# Mutations in a minibinder against a Clan AA aspartic protease

The target is a Clan AA aspartic protease from Methylococcales, and the sequence shown may be just one domain of it. The binding site combines a helical stretch with neighboring strands and loops, and offers a mix of nonpolar, polar and charged side chains.

Target sequence: MKFKRTRLNQYLVLCLLMFNHNCLADEVALIDRNGVYMTPITLNDSIVVTGILDTGASEMFIPFNVIASLIQTGAITTKDILTEGVYTLADGTTKSRERVNIAKIMIGNTTFNNISAIVGANNSNVLIGQSLLKNINYSIDNKKKLLITSMTDEILSTN

Starting 65-residue minibinder: DLTKLKRFFERILEESPDDNKVDVLKNFIKILERFKKDDNFSKDEKEKIKKILKYFEKKLKKVLQ

This is the structural model for those sequences.
Amino acid sequence: MKFKRTRLNQYLVLCLLMFNHNCLADEVALIDRNGVYMTPITLNDSIVVTGILDTGASEMFIPFNVIASLIQTGAITTKDILTEGVYTLADGTTKSRERVNIAKIMIGNTTFNNISAIVGANNSNVLIGQSLLKNINYSIDNKKKLLITSMTDEILSTN
Amino acid sequence: DLTKLKRFFERILEESPDDNKVDVLKNFIKILERFKKDDNFSKDEKEKIKKILKYFEKKLKKVLQ
Repeated sequence: MKFKRTRLNQYLVLCLLMFNHNCLADEVALIDRNGVYMTPITLNDSIVVTGILDTGASEMFIPFNVIASLIQTGAITTKDILTEGVYTLADGTTKSRERVNIAKIMIGNTTFNNISAIVGANNSNVLIGQSLLKNINYSIDNKKKLLITSMTDEILSTN
Repeated sequence: DLTKLKRFFERILEESPDDNKVDVLKNFIKILERFKKDDNFSKDEKEKIKKILKYFEKKLKKVLQ
């Protein structure tokens, strides 16, 4: 394949990639650690953390040490601390925990705005739960280890 | 609301294992020191921040005994 003959095709491929990026599915690589899928996420354009993809969790969880770092950088303030949420542990006990509003979460090329998360225990895991995932269509490709997301099919389906 | 912030920090501390309490308290103190210098807080709010800071500094000293 010669560089000169493919310039027009490269232009069309770049345009298609841009349209696919903006209008079609995004593919996010998953890190498999002993059957636990993980991916980096960016919080408020400030901190990158690795989150566990947990489709069985009803809530996004962010541990206190990450919240503290976001406060210390100025990425969140006391205004982002929301009303307490109640959650039930596996042993049937309940805990009351504050929610925090995260103005922007980025996973791959997908941006999630104003996501409420439960503040988890210090040094616990970040859980990417349904409070985030319910905002998109997604699927998991276990063979390729990909999270596949779709943002724009709703616009196309309205004709 | 700074009263809501103090209660939030208290819950985090109460639920933390003993070997994490020093790190948690140090994070509270760093946040409150930042807020004390933040011009977005009023004079009255800064006085309340100073009281909350002293409260958690006392707790840190007790844990370090």

All structures and outcomes here were computed, and no binding was measured.

The binder met the site with two helices. From the first, Leu5, Phe8, Phe9 and Ile12 lay against the target, while Arg11 and Glu15 formed salt bridges. From the second, Val24, Asn27, Phe28, Ile31, Arg34 and Phe35 reached mainly the target's helical stretch. Each variant was made from, and compared with, the current lead, meaning the best design up to that point.

## Valine 24 to leucine

Changing valine 24 to leucine, in the binder's second helix, sharply decreased predicted affinity. Val24 had rested against the target's Asn122, and the variant could not be placed reliably on the target. Leucine is longer and branches farther from the backbone, so it may have fitted this spot poorly.

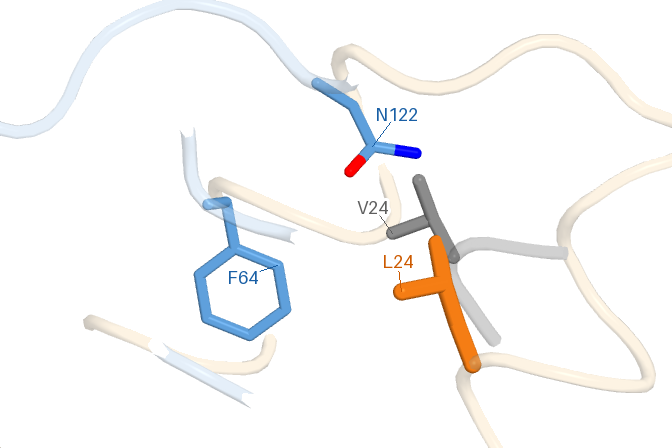
Valine 24 to leucine near the target's Phe64 and Asn122, with the old side chain gray, the new one orange and target residues blue. Throughout, dashed lines are the polar contacts of just the one model drawn; some don't hold up in repeat predictions, and the text doesn't count them.

## Phenylalanine 8 to tyrosine

Predicted affinity fell steeply when phenylalanine 8, in the first helix, became tyrosine. The original ring sat among the target's Phe64, Ile81, Glu98 and Val119, but no dependable binding arrangement emerged for the variant. Tyrosine adds a hydroxyl, which could be costly to bury in such largely nonpolar surroundings.

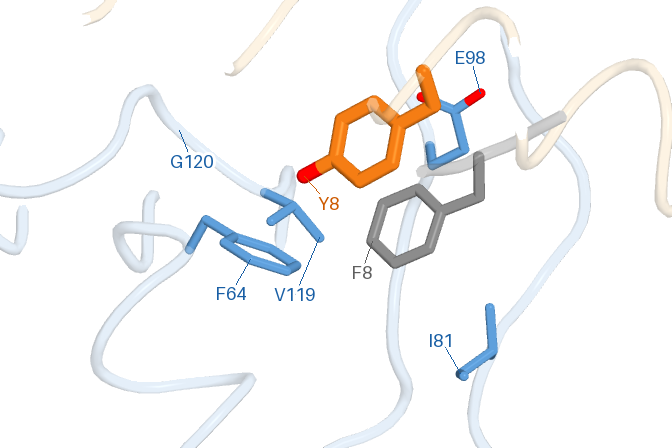
Phenylalanine 8 to tyrosine, with the target's Phe64, Ile81, Glu98, Val119 and Gly120.

## Asparagine 20 to glutamine

Mutating asparagine 20 to glutamine, in the second helix, greatly increased predicted affinity. Asn20 had only grazed the target's Asn122 and Asn123. Gln20 lay against Asn122 and hydrogen-bonded to its backbone, probably because the extra methylene brought the amide within reach.

Other contacts shifted too. The binder's Lys4 engaged the target's Ile81, and its Phe8 reached Val100, while the binder's Phe8 and Phe9 left Phe64 and its Phe35 left Ile71. This variant became the current lead.

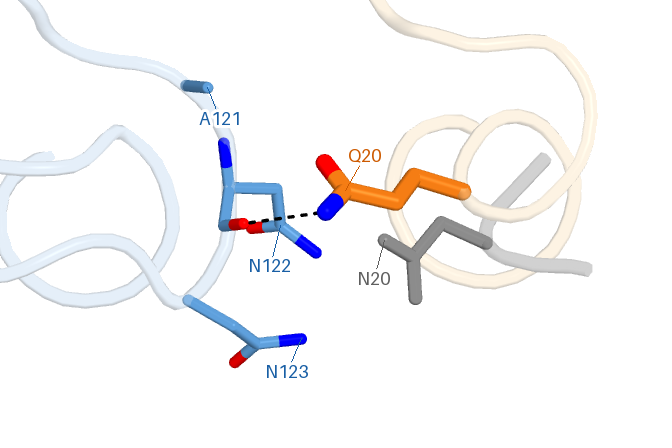
Asparagine 20 to glutamine, with the target's Ala121, Asn122 and Asn123.

## Glutamine 20 to alanine

Trimming glutamine 20 to alanine caused a large decrease in predicted affinity. The hydrogen bond and packing with the target's Asn122 disappeared, and Ala20 kept no consistent contact. A methyl group has neither the reach nor the polar tip that seemed useful here.

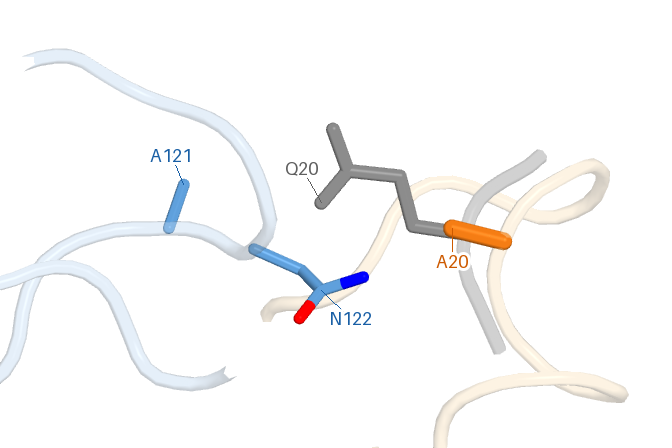
Glutamine 20 to alanine, with the target's Ala121 and Asn122.

## Valine 24 to glutamine

With valine 24 changed to glutamine, predicted affinity dropped heavily. In the current lead, Val24 touched the target's Phe64 and Asn122, whereas the variant's position on the target was uncertain. Nonpolar leucine and polar glutamine both extend farther than valine, suggesting that a compact shape mattered.

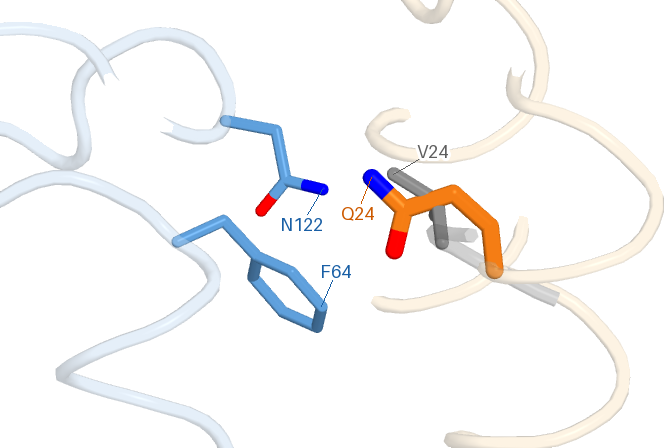
Valine 24 to glutamine, with the target's Phe64 and Asn122.

## Glutamine 20 to threonine

The mutation of glutamine 20 to threonine lowered predicted affinity substantially. Thr20 merely brushed the target's Asn122 and Asn123, without the backbone hydrogen bond, and the binder's Lys4 lost hold of the target's Ile81. Threonine is polar but short. Together with asparagine and alanine, it pointed to reach as the likely requirement.

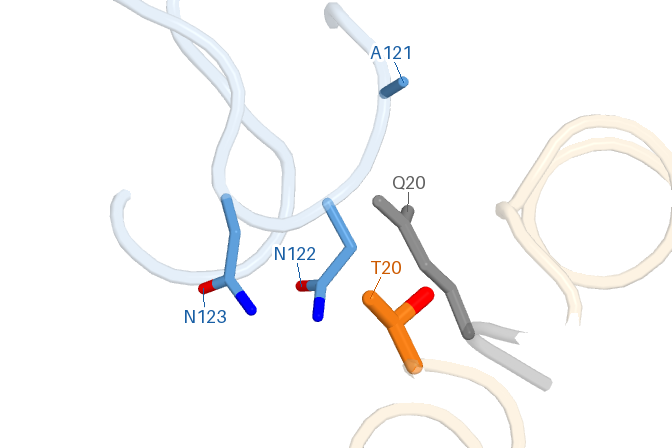
Glutamine 20 to threonine, with the target's Ala121, Asn122 and Asn123.

## Lysine 4 to glutamine

Turning lysine 4 to glutamine, early in the first helix, decreased predicted affinity. Lys4 had leaned on the target's Ile81 and donated a hydrogen bond to its backbone, while Gln4 made no lasting contact. The binder's Ile12 also left the target's Glu98 and Val119. Lysine's longer chain may have helped hold this helix in place.

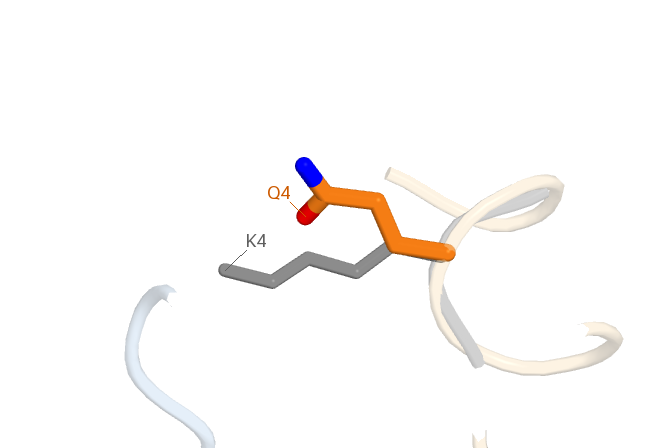
Lysine 4 to glutamine, with the old binder superimposed on the new pose and no target residue near enough to draw.

## Phenylalanine 28 to tyrosine

A steep decrease in predicted affinity followed the change of phenylalanine 28 to tyrosine. This second-helix ring had packed against the target's Phe64, and the variant yielded no trustworthy model of the complex. The added hydroxyl may have crowded the aromatic contact or lacked a polar partner.

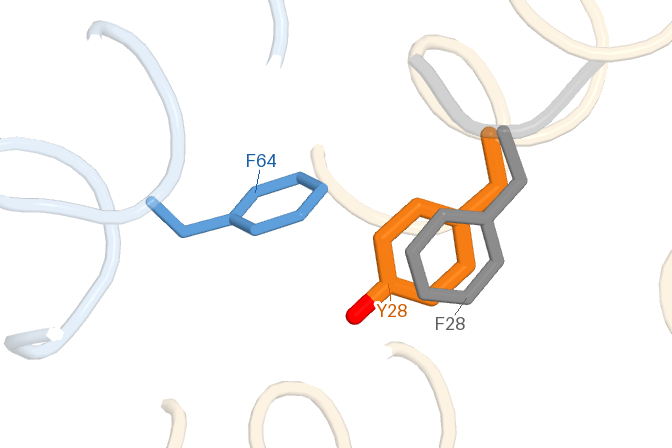
Phenylalanine 28 to tyrosine, with the target's Phe64.

## Arginine 11 to glutamine

Changing arginine 11 to glutamine, in the first helix, greatly decreased predicted affinity. Arg11 had formed salt bridges with the target's Glu84 and Glu98. Gln11 still touched Glu98, but a neutral amide cannot form an ion pair, and the lost charge attraction was the likely cost.

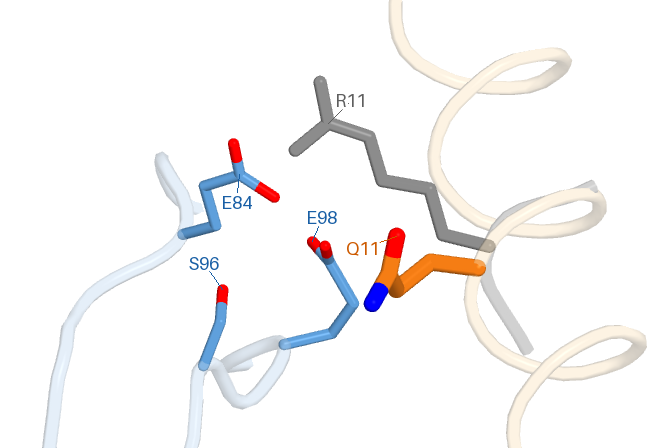
Arginine 11 to glutamine, with the target's Glu84, Ser96 and Glu98.

## Phenylalanine 8 to tryptophan

Predicted affinity went down on enlarging phenylalanine 8 to tryptophan. Trp8 kept contact with the target's Glu98 and Val119 but lost Ile81 and Val100. The binder's Lys4 and Leu5 also came away from the target's Ile81 and Thr78, as though the bulkier ring had displaced that end of the helix.

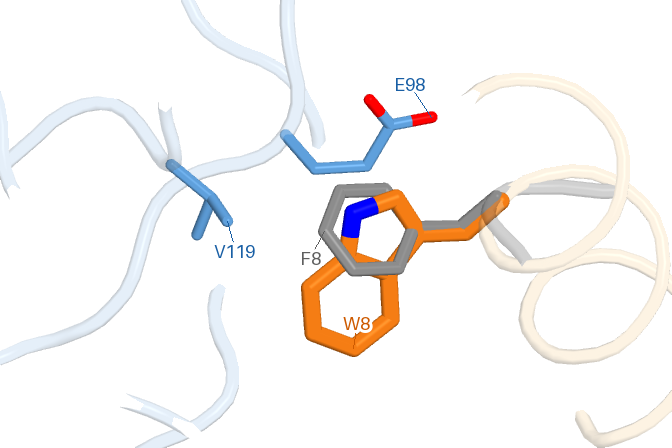
Phenylalanine 8 to tryptophan, with the old binder superimposed on the new pose and the target's Glu98 and Val119 drawn.

## Lysine 30 to threonine

Mutating lysine 30 to threonine, in the second helix, left predicted affinity about the same. Lys30 had lain against the target's Gln72, which the shorter Thr30 hardly reached. That packing apparently contributed little, and the current lead kept its lysine.

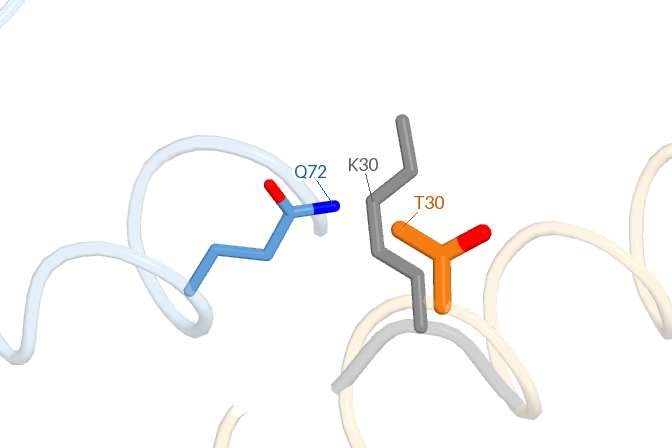
Lysine 30 to threonine, with the target's Gln72.

## Arginine 34 to histidine

When arginine 34 became histidine, predicted affinity decreased sharply. From the second helix, Arg34 had rested on the target's Gln72 and hydrogen-bonded to its backbone. His34 only skimmed Ile71 and Gln72, probably lacking arginine's flexible reach. The binder's Lys4 and Leu5 also lost contact with the target's Ile81 and Thr78.

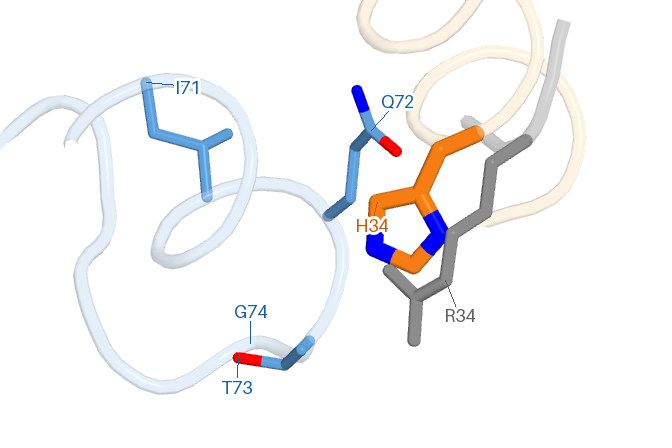
Arginine 34 to histidine, with the target's Ile71, Gln72, Thr73 and Gly74.

## Glutamate 15 to lysine

Switching glutamate 15 to lysine, in the first helix, increased predicted affinity. Glu15 had begun in a salt bridge with the target's Arg97. In the current lead it still touched that residue, but sat close to the like charges of the target's Glu84 and Glu98. Lys15 formed salt bridges with those glutamates and packed against the target's Ser96.

Replacing repulsion with attraction apparently outweighed some losses: Lys4's hydrogen bond to the target's Ile81, Phe8's contact with the target's Val119, and Val24's with the target's Asn122. The variant became the current lead, carrying both Gln20 and Lys15.

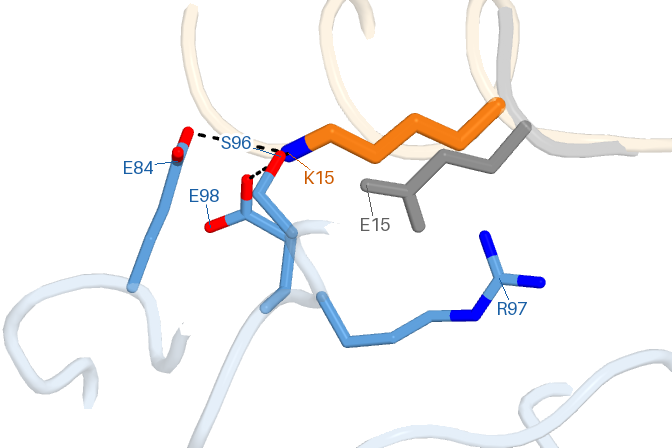
Glutamate 15 to lysine, with the target's Glu84, Ser96, Arg97 and Glu98.

## Arginine 11 to tyrosine

Exchanging arginine 11 for tyrosine brought a decrease in predicted affinity. Like glutamine before it, Tyr11 touched the target's Glu98 but gave up the salt bridges to Glu84 and Glu98. A positive charge here seemed valuable even with the binder's Lys15 nearby.

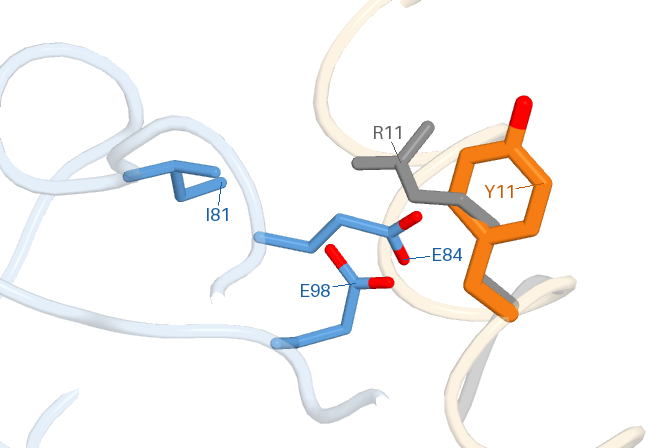
Arginine 11 to tyrosine, with the target's Ile81, Glu84 and Glu98.

## Asparagine 27 to glutamate

Predicted affinity was essentially unchanged by mutating asparagine 27 to glutamate. Both side chains reached from the second helix to the target's Ala68, so the contact apparently tolerated extra length and a negative charge. The mutation was not carried forward.

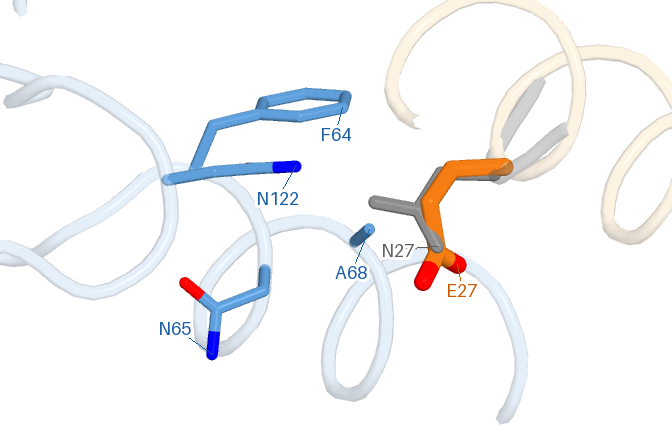
Asparagine 27 to glutamate, with the target's Phe64, Asn65, Ala68 and Asn122.

## Phenylalanine 35 to serine

Changing phenylalanine 35 to serine, in the second helix, decreased predicted affinity. Phe35 had been in only marginal contact with the target's Ile71 and Gln72, and Ser35 made no persistent contact. So small a loss does not readily explain the result, though the ring may have supported the binder's own fold.

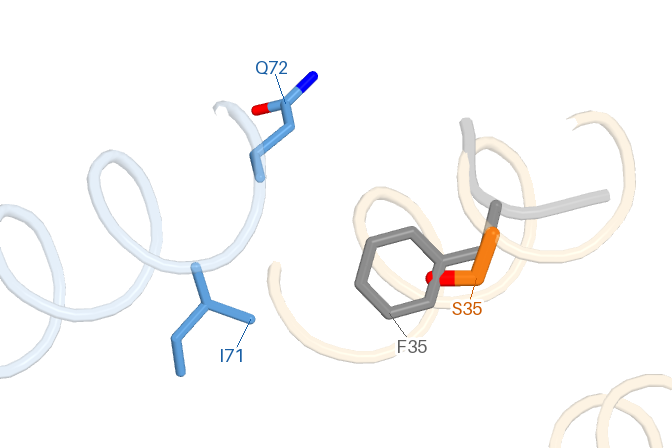
Phenylalanine 35 to serine, with the target's Ile71 and Gln72.

## Phenylalanine 8 to alanine

Cutting phenylalanine 8 to alanine produced a large drop in predicted affinity. The ring had nestled against the target's Ile81, Glu98 and Val100, and without it the binder could not be positioned with confidence. Alanine probably left that space unfilled. With the tyrosine and tryptophan results, this suggested a need for a nonpolar group of about phenylalanine's size.

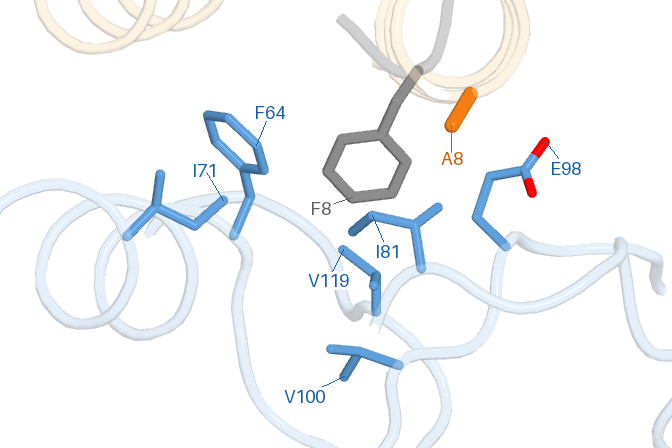
Phenylalanine 8 to alanine, with the target's Phe64, Ile71, Ile81, Glu98, Val100 and Val119.

## Lysine 30 to glycine

Changing lysine 30 to glycine made no appreciable difference to predicted affinity. Side-chain packing on the target's Gln72 gave way to a hydrogen bond from the binder's backbone to that residue. As with threonine, the lysine side chain appeared dispensable, but the current lead stayed as it was.

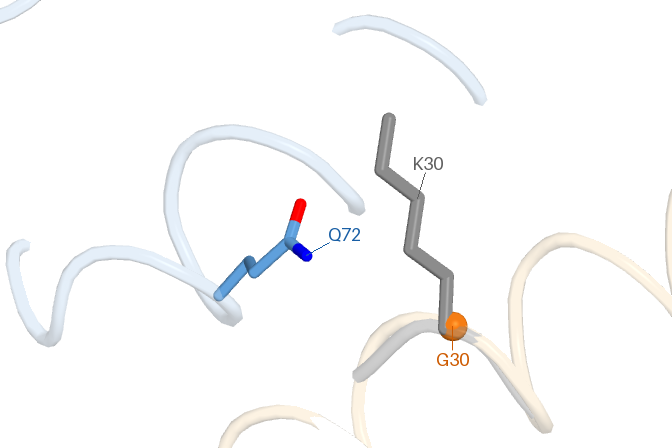
Lysine 30 to glycine, with the target's Gln72.

## The final design

The best design overall carried asparagine 20 to glutamine and glutamate 15 to lysine. Its predicted affinity was far higher than that of the starting design, and its interface was modelled with confidence.

Final sequence: DLTKLKRFFERILEKSPDDQKVDVLKNFIKILERFKKDDNFSKDEKEKIKKILKYFEKKLKKVLQ

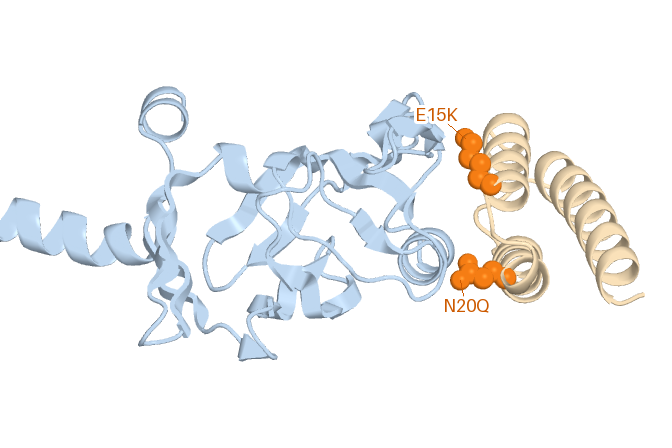
The final complex, with the target pale blue, the binder pale orange and the side chains that differ from the start as orange spheres.

## What the predictions favor against this target

The predictions favor a nonpolar center: phenylalanine at binder position 8 against the target's Ile81, Glu98 and Val100, and phenylalanine at 28 against the target's Phe64. The binder's Leu5, Ile12 and Ile31 added packing around them, though none was varied. Facing the target's Glu84 and Glu98, positive side chains are favored, with arginine at 11 and lysine at 15.

Around this center, the models prefer long polar side chains: lysine at 4 toward the target's Thr78 and Ile81, glutamine at 20 toward the backbone of the target's Asn122, and arginine at 34 toward the target's Gln72. Val24 and Phe35 are also best kept, although neither was a prominent contact in the final model. Binder positions 27 and 30 tolerated the changes tried.

The predictions argue against adding a hydroxyl at 8 or 28, enlarging or removing the ring at 8, lengthening 24, shortening 4, 20 or 34, and putting a neutral residue at 11 or a negative one at 15.